# Fitting a nanobody to a bacterial SH3 domain

How can a binder cover exposed hydrophobic side chains while also satisfying the charged groups and strand backbone beside them? That is the problem posed by this site on a histone acetyltransferase Rv0428c-like SH3 domain-containing protein from Microbacteriaceae.

Target sequence, possibly one domain of the protein: MSSAAAAAARFVTEAAIGTRVVVRRTIEGGVTDAVGYLRACGPVDCVVETKRGLVTIVLAEIVAAKEVPPPPAPRAPRHPFAD

Starting nanobody, 126 residues: QVQLQESGGGLVQPGSSLRLSCAASGFTFSSSHMHWVRQAPGKGPEWVSIIDYARGTANYATSVKGRFSISRDNPSKTLYLQMNSLRPEDSAVYYCARGIPGSYVIDDDNFPKAYRGQGTQVTVSS

The two are predicted to dock like this:
Amino acid sequence: MSSAAAAAARFVTEAAIGTRVVVRRTIEGGVTDAVGYLRACGPVDCVVETKRGLVTIVLAEIVAAKEVPPPPAPRAPRHPFAD
Amino acid sequence: QVQLQESGGGLVQPGSSLRLSCAASGFTFSSSHMHWVRQAPGKGPEWVSIIDYARGTANYATSVKGRFSISRDNPSKTLYLQMNSLRPEDSAVYYCARGIPGSYVIDDDNFPKAYRGQGTQVTVSS
């Protein structure tokens, strides 16, 4: 795991639940982003609520992650989630 | 083989409480994020709650926050949903679901049977 990937995984594990994040992870054939609200985090995986649904992300597959600002006003969540 | 079996549903009056249970086997329950998802007739699946496996931290859909409480018992591999102050709009089939690494529990309108049990019916009616 690179130093940058380790820092990204640490960010996710230390972020408060409910933080809006972008998490970039490796997949077969490239990378993909999950943008949304951090809803769970364990020692080896986390869960992000995106507009598409809730995705479980393996921390070891994360290559980048950061907090992001709230979405623009026209964007509505598909699964409302209380903070 | 992953198996999830929900129970505890029933027909109740508004304002009542119910406690749902979900018996799990075929995977490492103590290292899995667990969810409740409900589906009313003619509607898409609605995510209700998640509980993580590390600290037991819970999160809820806005529609149920303050009324529902998710919990888990790792030794017995059982997930629970305590539902208080039930309303007619809570009527649905309730499913427990396992978070599968790399996958969506709900993906738009899809809620694959591989991730959930058969469900337990909750009907809230006067």
């Amino acid at each position: 795991m690179s130093s940058a990937a380790a820092a990204a995984a640490r960010f996710v594990t230390e972020a408060a639940i409910g933080t809006r994040v972008v998490v970039r992870r490796t997949i077969e054939g490239g990378v993909t982003d999950a943008v949304g609200y951090l809803r769970a985090c364990g020692p080896v995986d986390c869960v992000v609520e995106t507009k598409r649904g809730l995705v479980t992300i393996v921390l070891a597959e994360i290559v980048a992650a950061k907090e992001v600002p709230p979405p623009p006003a026209p964007r509505a969540p598909r699964h409302p989630f209380a903070d | 083989q992953v198996q999830l079996q929900e129970s505890g549903g029933g027909l109740v009056q508004p304002g009542s409480s119910l406690r749902l249970s979900c018996a799990a086997s075929g995977f490492t329950f103590s290292s899995s994020h667990m969810h409740w998802v409900r589906q009313a007739p003619g509607k898409g699946p609605e995510w209700v709650s998640i509980i993580d496996y590390a600290r037991g931290t819970a999160n809820y859909a806005t529609s149920v926050k303050g009324r529902f409480s998710i919990s888990r018992d790792n030794p017995s591999k059982t997930l629970y949903l305590q539902m208080n102050s039930l309303r007619p709009e809570d009527s649905a089939v309730y499913y427990c679901a396992r978070g599968i690494p790399g996958s969506y529990v709900i993906d738009d309108d899809n809620f694959p049977k591989a991730y959930r049990g058969q469900g337990t019916q909750v009907t809230v009616s006067s």

All structures and outcomes here are computed predictions rather than measurements. Residues are numbered sequentially along each chain, not by an antibody scheme. Every substitution is in the binder, whose three variable loops are CDR1, CDR2 and CDR3.

## Step 1: Position 53

Problem: If leucine in place of Tyr53 is the only difference from the start, does binding remain the same?

Solution: No, it is predicted to decrease. Tyr53 in CDR2 lies against target Pro43 and Asp45 and hydrogen-bonds to the latter. Leucine lacks both ring and hydroxyl, and the variant cannot be placed reliably on the target.

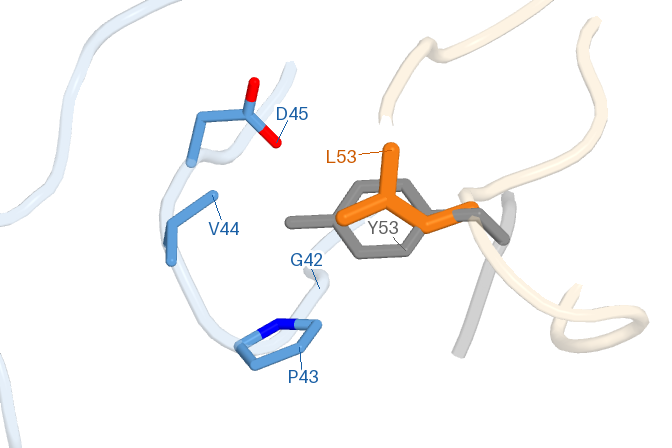
Leucine (orange) in place of Tyr53 (gray), with target Pro43 and Asp45 (blue). The close-ups each come from a single predicted structure, whose polar contacts are dashed; only those that persist from model to model count as bonds in the text.

## Step 2: Position 109

Problem: Evaluate arginine in place of Asp109: better binder, worse binder, or equivalent?

Solution: About equivalent, by prediction. Neither residue keeps a steady contact with the target, which probably explains why this CDR3 position tolerates a charge reversal. The starting design stays.

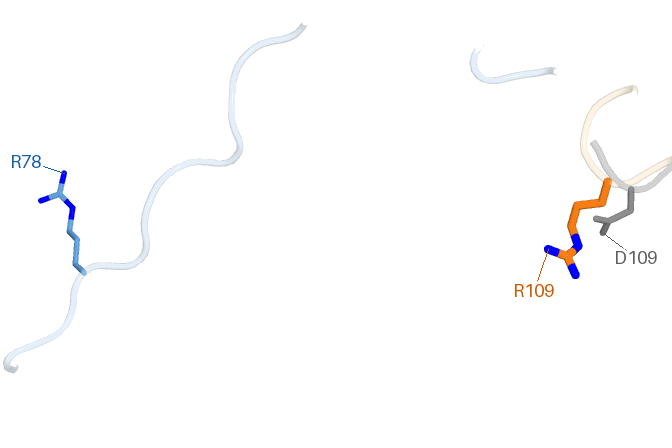
Arginine in place of Asp109, with target Arg78.

## Step 3: Positions 104 and 109

Problem: What happens to binding with glutamine in place of Tyr104 and alanine in place of Asp109?

Solution: Predicted binding weakens. Tyr104 in CDR3 rests along target Arg52, Gly53, Leu54 and Val55, while the variant has no dependable pose. Position 109's tolerance of arginine points to the lost ring, though neither substitution is isolated.

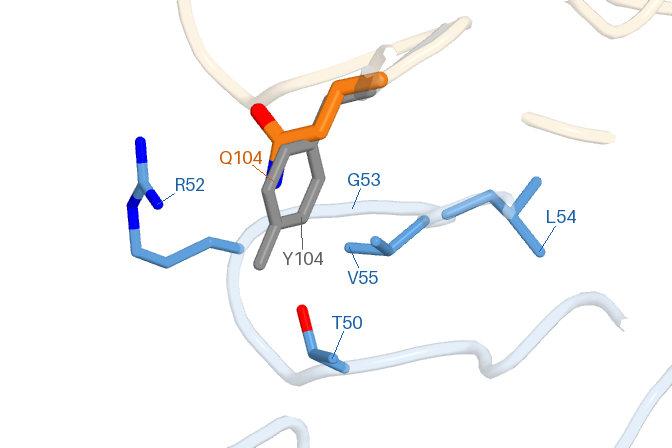
Glutamine in place of Tyr104, with target Arg52 through Val55.

## Step 4: Positions 104 and 107

Problem: With glycine in place of Tyr104 and serine in place of Asp107, does binding remain the same?

Solution: No, it is expected to fall. CDR3 gives up both its tyrosine ring and the charge that forms a salt bridge with target Arg52. Either loss could matter, and the new pose is uncertain.

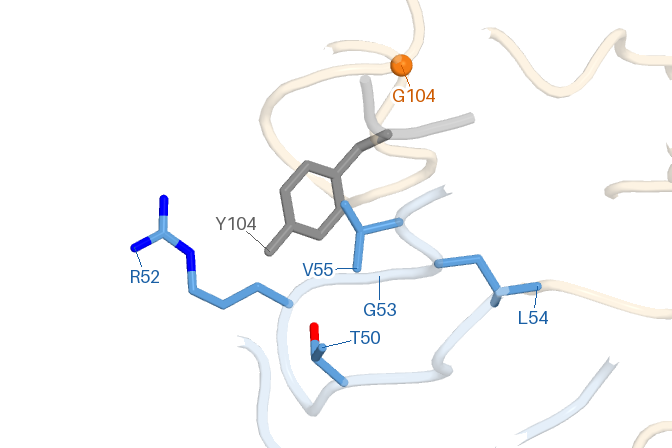
Glycine in place of Tyr104, with target Arg52 through Val55.

## Step 5: Position 53

Problem: Is phenylalanine in place of Tyr53 better, worse, or equivalent?

Solution: Far worse in the prediction, with no reliable pose. Only the hydroxyl is removed, suggesting that its hydrogen bond to target Asp45 matters. The contacts do not explain why phenylalanine fares worse than leucine.

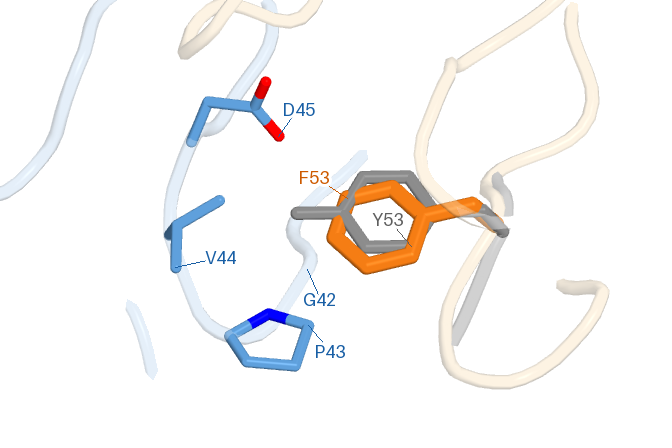
Phenylalanine in place of Tyr53, laid onto the earlier pose, with target Pro43 and Asp45.

## Step 6: Positions 103 and 104

Problem: What happens with lysine in place of Ser103 and arginine in place of Tyr104?

Solution: Modelled binding gets weaker, and the pose is unresolved. Ser103 pairs with target Thr56 through backbone atoms, which lysine also has. Arginine may be poorly suited to lie beside the target's positive Arg52, but the two effects are not separated here.

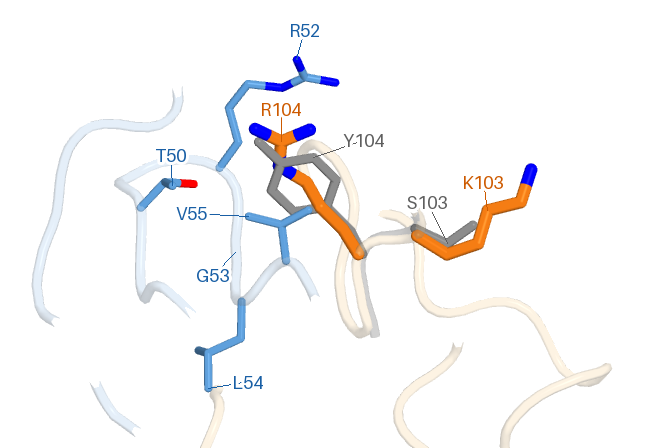
Arginine in place of Tyr104 and lysine in place of Ser103, with target Arg52 through Val55.

## Step 7: Position 102

Problem: If isoleucine in place of Gly102 is the only change, does binding hold steady?

Solution: No, it is predicted to drop. The backbone of Gly102 in CDR3 hydrogen-bonds to target Arg25 and Thr56. A branched side chain may obstruct that close approach, although the variant's placement is too uncertain to tell.

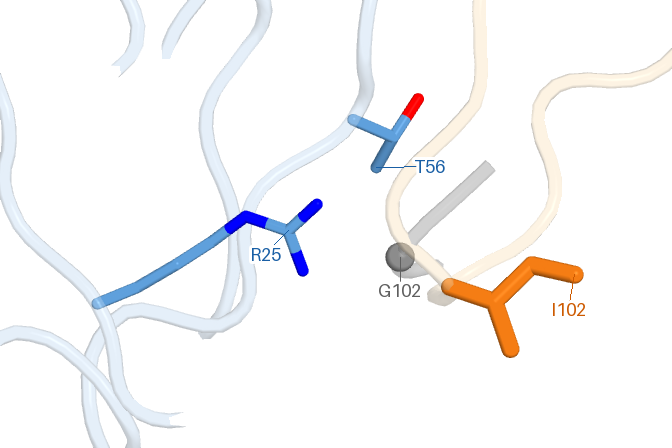
Isoleucine in place of Gly102, laid onto the earlier pose, with target Arg25 and Thr56.

## Step 8: Position 52

Problem: Evaluate tyrosine in place of Asp52: better, worse, or equivalent?

Solution: A far worse binder, as computed. Asp52 in CDR2 only grazes target Ala40 and Cys41, so lost contacts hardly explain it. The large ring may not fit, but no trustworthy pose confirms this.

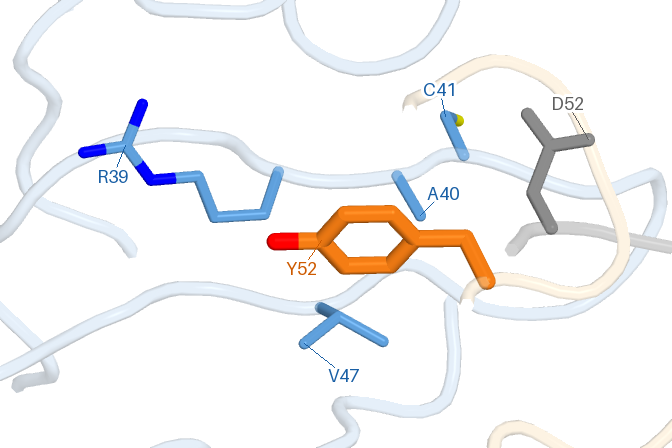
Tyrosine in place of Asp52, with target Arg39, Ala40, Cys41 and Val47.

## Step 9: Positions 33 and 103

Problem: What happens with phenylalanine in place of His33 and lysine in place of Ser103?

Solution: Predicted binding improves greatly, and this pair replaces the start as the best design so far. His33 in CDR1 touches target Cys41 and Val47 and hydrogen-bonds to Asp45. Phe33 trades hydrogen bonding for broader packing across target Ala40, Cys41, Asp45, Cys46, Val47 and Thr56, a partly hydrophobic patch that plausibly prefers a nonpolar ring. Lys103 keeps the backbone bond to target Thr56, while binder Tyr53 stops packing against Asp45. This step alone cannot divide the credit.

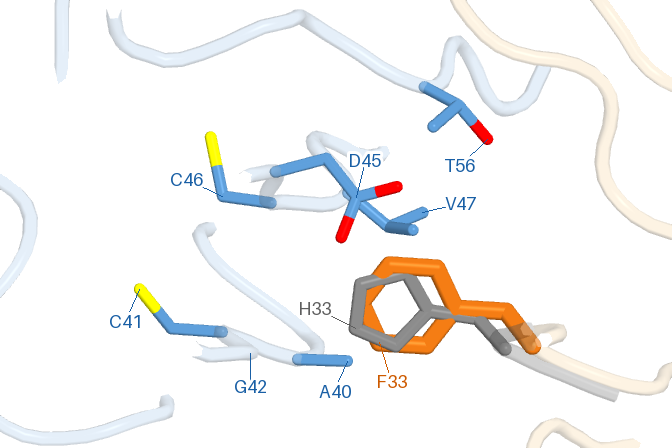
Phenylalanine in place of His33, with target Cys41, Asp45, Val47 and Thr56.

## Step 10: Positions 33 and 104

Problem: With histidine in place of Phe33 and leucine in place of Tyr104, does binding remain the same?

Solution: No, it is predicted to fall sharply, and no convincing pose emerges. The broad packing of Phe33 and the ring along target Arg52 through Val55 are removed together, so both may contribute.

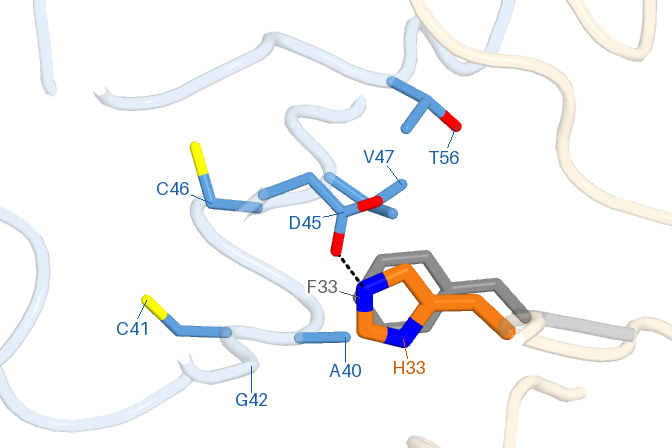
Histidine in place of Phe33, with target Cys41, Asp45, Val47 and Thr56.

## Step 11: Position 106

Problem: Is histidine in place of Ile106 better, worse, or equivalent?

Solution: Worse, by prediction. Ile106 in CDR3 brushes target Arg52, Gly53 and Leu54, whereas histidine brushes only the first two. Binder Asp108 also loses its backbone bond to Arg52, suggesting that a lightly contacting residue can help position the loop.

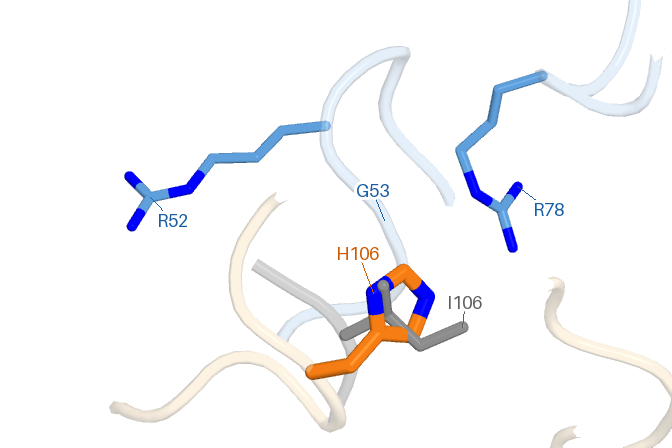
Histidine in place of Ile106, with target Arg52, Gly53 and Arg78.

## Step 12: Position 104

Problem: What happens with leucine in place of Tyr104 alone?

Solution: Computed binding weakens. Leucine still meets target Gly53, Leu54 and Val55 but misses Arg52. Added packing, by binder Tyr53 on Asp45 and binder Pro101 on Thr56 and Val58, apparently fails to compensate. The step 10 variant differs only by having His33 and falls further, which supports a contribution from Phe33.

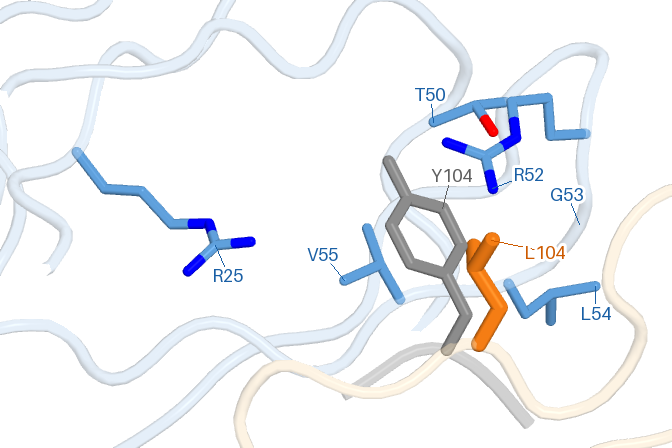
Leucine in place of Tyr104, with target Arg52 through Val55.

## Step 13: Position 35

Problem: If isoleucine in place of His35 is the only difference, does binding remain the same?

Solution: No, it is predicted to increase, and Ile35 joins the best design so far. Both residues contact target Leu54 from CDR1, but a hydrocarbon side chain probably matches leucine better. Elsewhere, framework Trp47 gains a hydrogen bond to target Glu49, and binder Tyr53 and Ile106 gain packing against Asp45 and Gly53, respectively. Binder Asn59 loses its packing against Arg39.

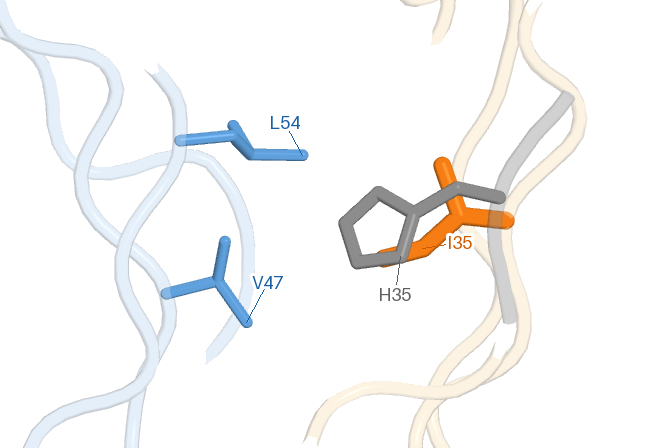
Isoleucine in place of His35, with target Val47 and Leu54.

## Step 14: Position 50

Problem: Evaluate lysine in place of Ile50: better, worse, or equivalent?

Solution: Far worse, as modelled. Ile50 in CDR2 also sits against target Leu54. Burying a charge there would likely be costly, though the variant yields no reliable structure to inspect.

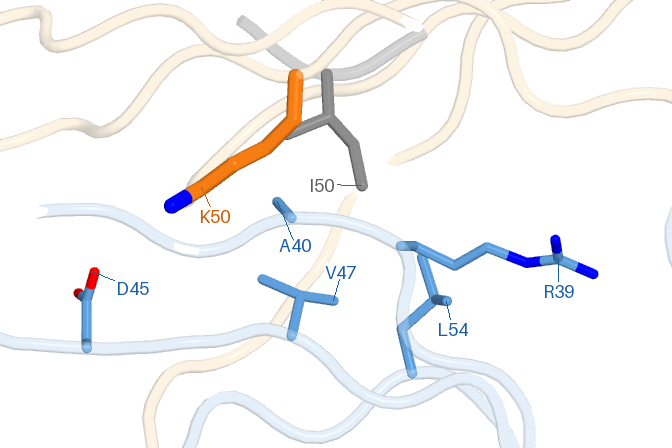
Lysine in place of Ile50, with target Arg39, Val47 and Leu54.

## Step 15: Position 35

Problem: What happens with arginine in place of Ile35?

Solution: Predicted binding gets much weaker. Arginine still reaches target Leu54, but binder Lys103 and Ile106 lose their backbone bonds to Thr56 and Leu54, and Tyr104 slips off Leu54. Binder Pro101 and Tyr104 gain contacts with Val58 and Thr50, respectively. The long, charged side chain seems to disturb CDR3's pairing with the target strand.

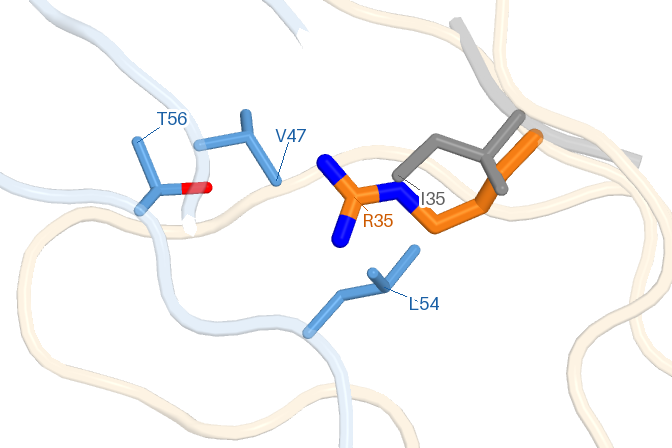
Arginine in place of Ile35, with target Val47, Leu54 and Thr56.

## Step 16: Position 53

Problem: With leucine in place of Tyr53, now alongside Phe33, Ile35 and Lys103, does binding remain the same?

Solution: No, it is again predicted to decrease. Leucine keeps contact with target Gly42 but loses Pro43 and Asp45, and binder Ala54 also leaves Pro43. Leu53 and Ala54 form backbone bonds to target Cys41, binder Arg55 bonds to the backbone of Thr13, and Ile50 meets target Arg39. These gains apparently cannot replace what tyrosine supplies.

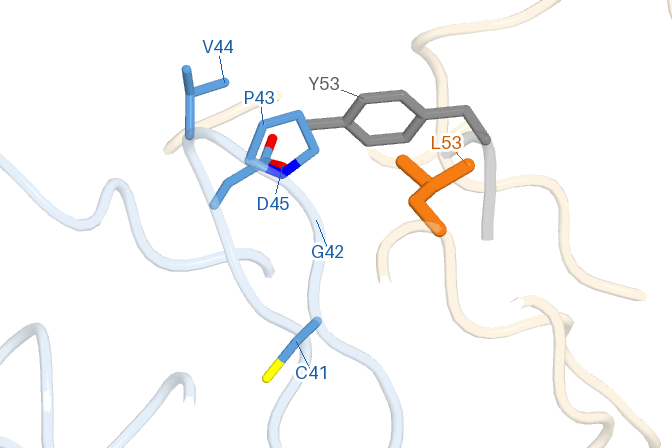
Leucine in place of Tyr53, with target Cys41 through Asp45.

## Step 17: Position 108

Problem: Is asparagine in place of Asp108 better, worse, or equivalent?

Solution: A better binder, by prediction, and the substitution is kept. Both residues make the same backbone bond from CDR3 to target Arg52, while binder Val105 gains packing against Leu54. Removing a charge may let the loop settle, but position 108's own contacts do not explain the gain.

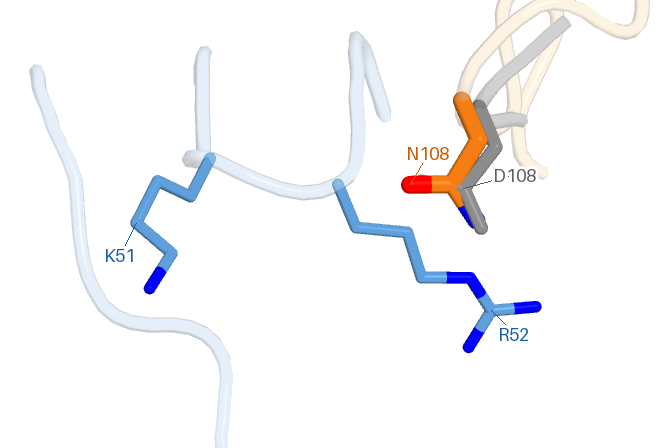
Asparagine in place of Asp108, with target Lys51 and Arg52.

## What this target wants

The overall best design carries Phe33, Ile35, Lys103 and Asn108. It is predicted to bind far better than the start, with a confidently modelled interface.

Final sequence: QVQLQESGGGLVQPGSSLRLSCAASGFTFSSSFMIWVRQAPGKGPEWVSIIDYARGTANYATSVKGRFSISRDNPSKTLYLQMNSLRPEDSAVYYCARGIPGKYVIDNDNFPKAYRGQGTQVTVSS

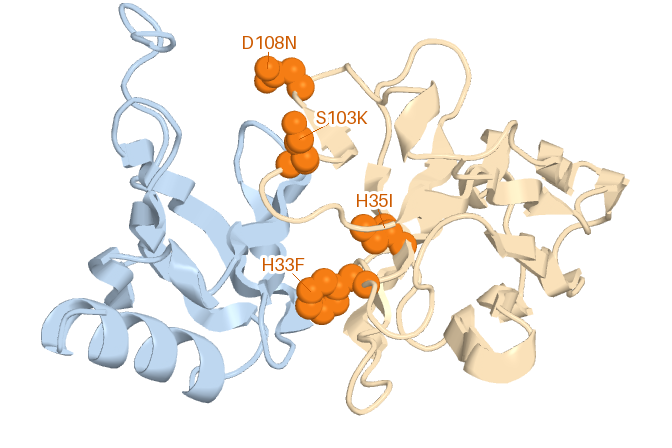
The final complex, with the target pale blue, the binder pale orange and side chains that differ from the start as orange spheres.

The predictions favor a hydrophobic center: phenylalanine at binder position 33 over target Cys41 and Val47, and isoleucines at 35 and 50 against target Leu54. They also favor two tyrosines, one at 53 to hydrogen-bond with target Asp45 and one at 104 to span target Arg52 through Val55.

CDR3 contributes backbone hydrogen bonds to target Arg52, Leu54 and Thr56, and does best with glycine at 102, isoleucine at 106 and asparagine at 108. Binder Lys103 and the salt-bridging Asp107 belong to the best design, though neither is tested alone, and position 109 tolerates a charge reversal.

The predictions argue against positive charges at 35 or 50, added bulk at 52 or 102, and the replacements tried for either tyrosine, even those that bring new contacts elsewhere.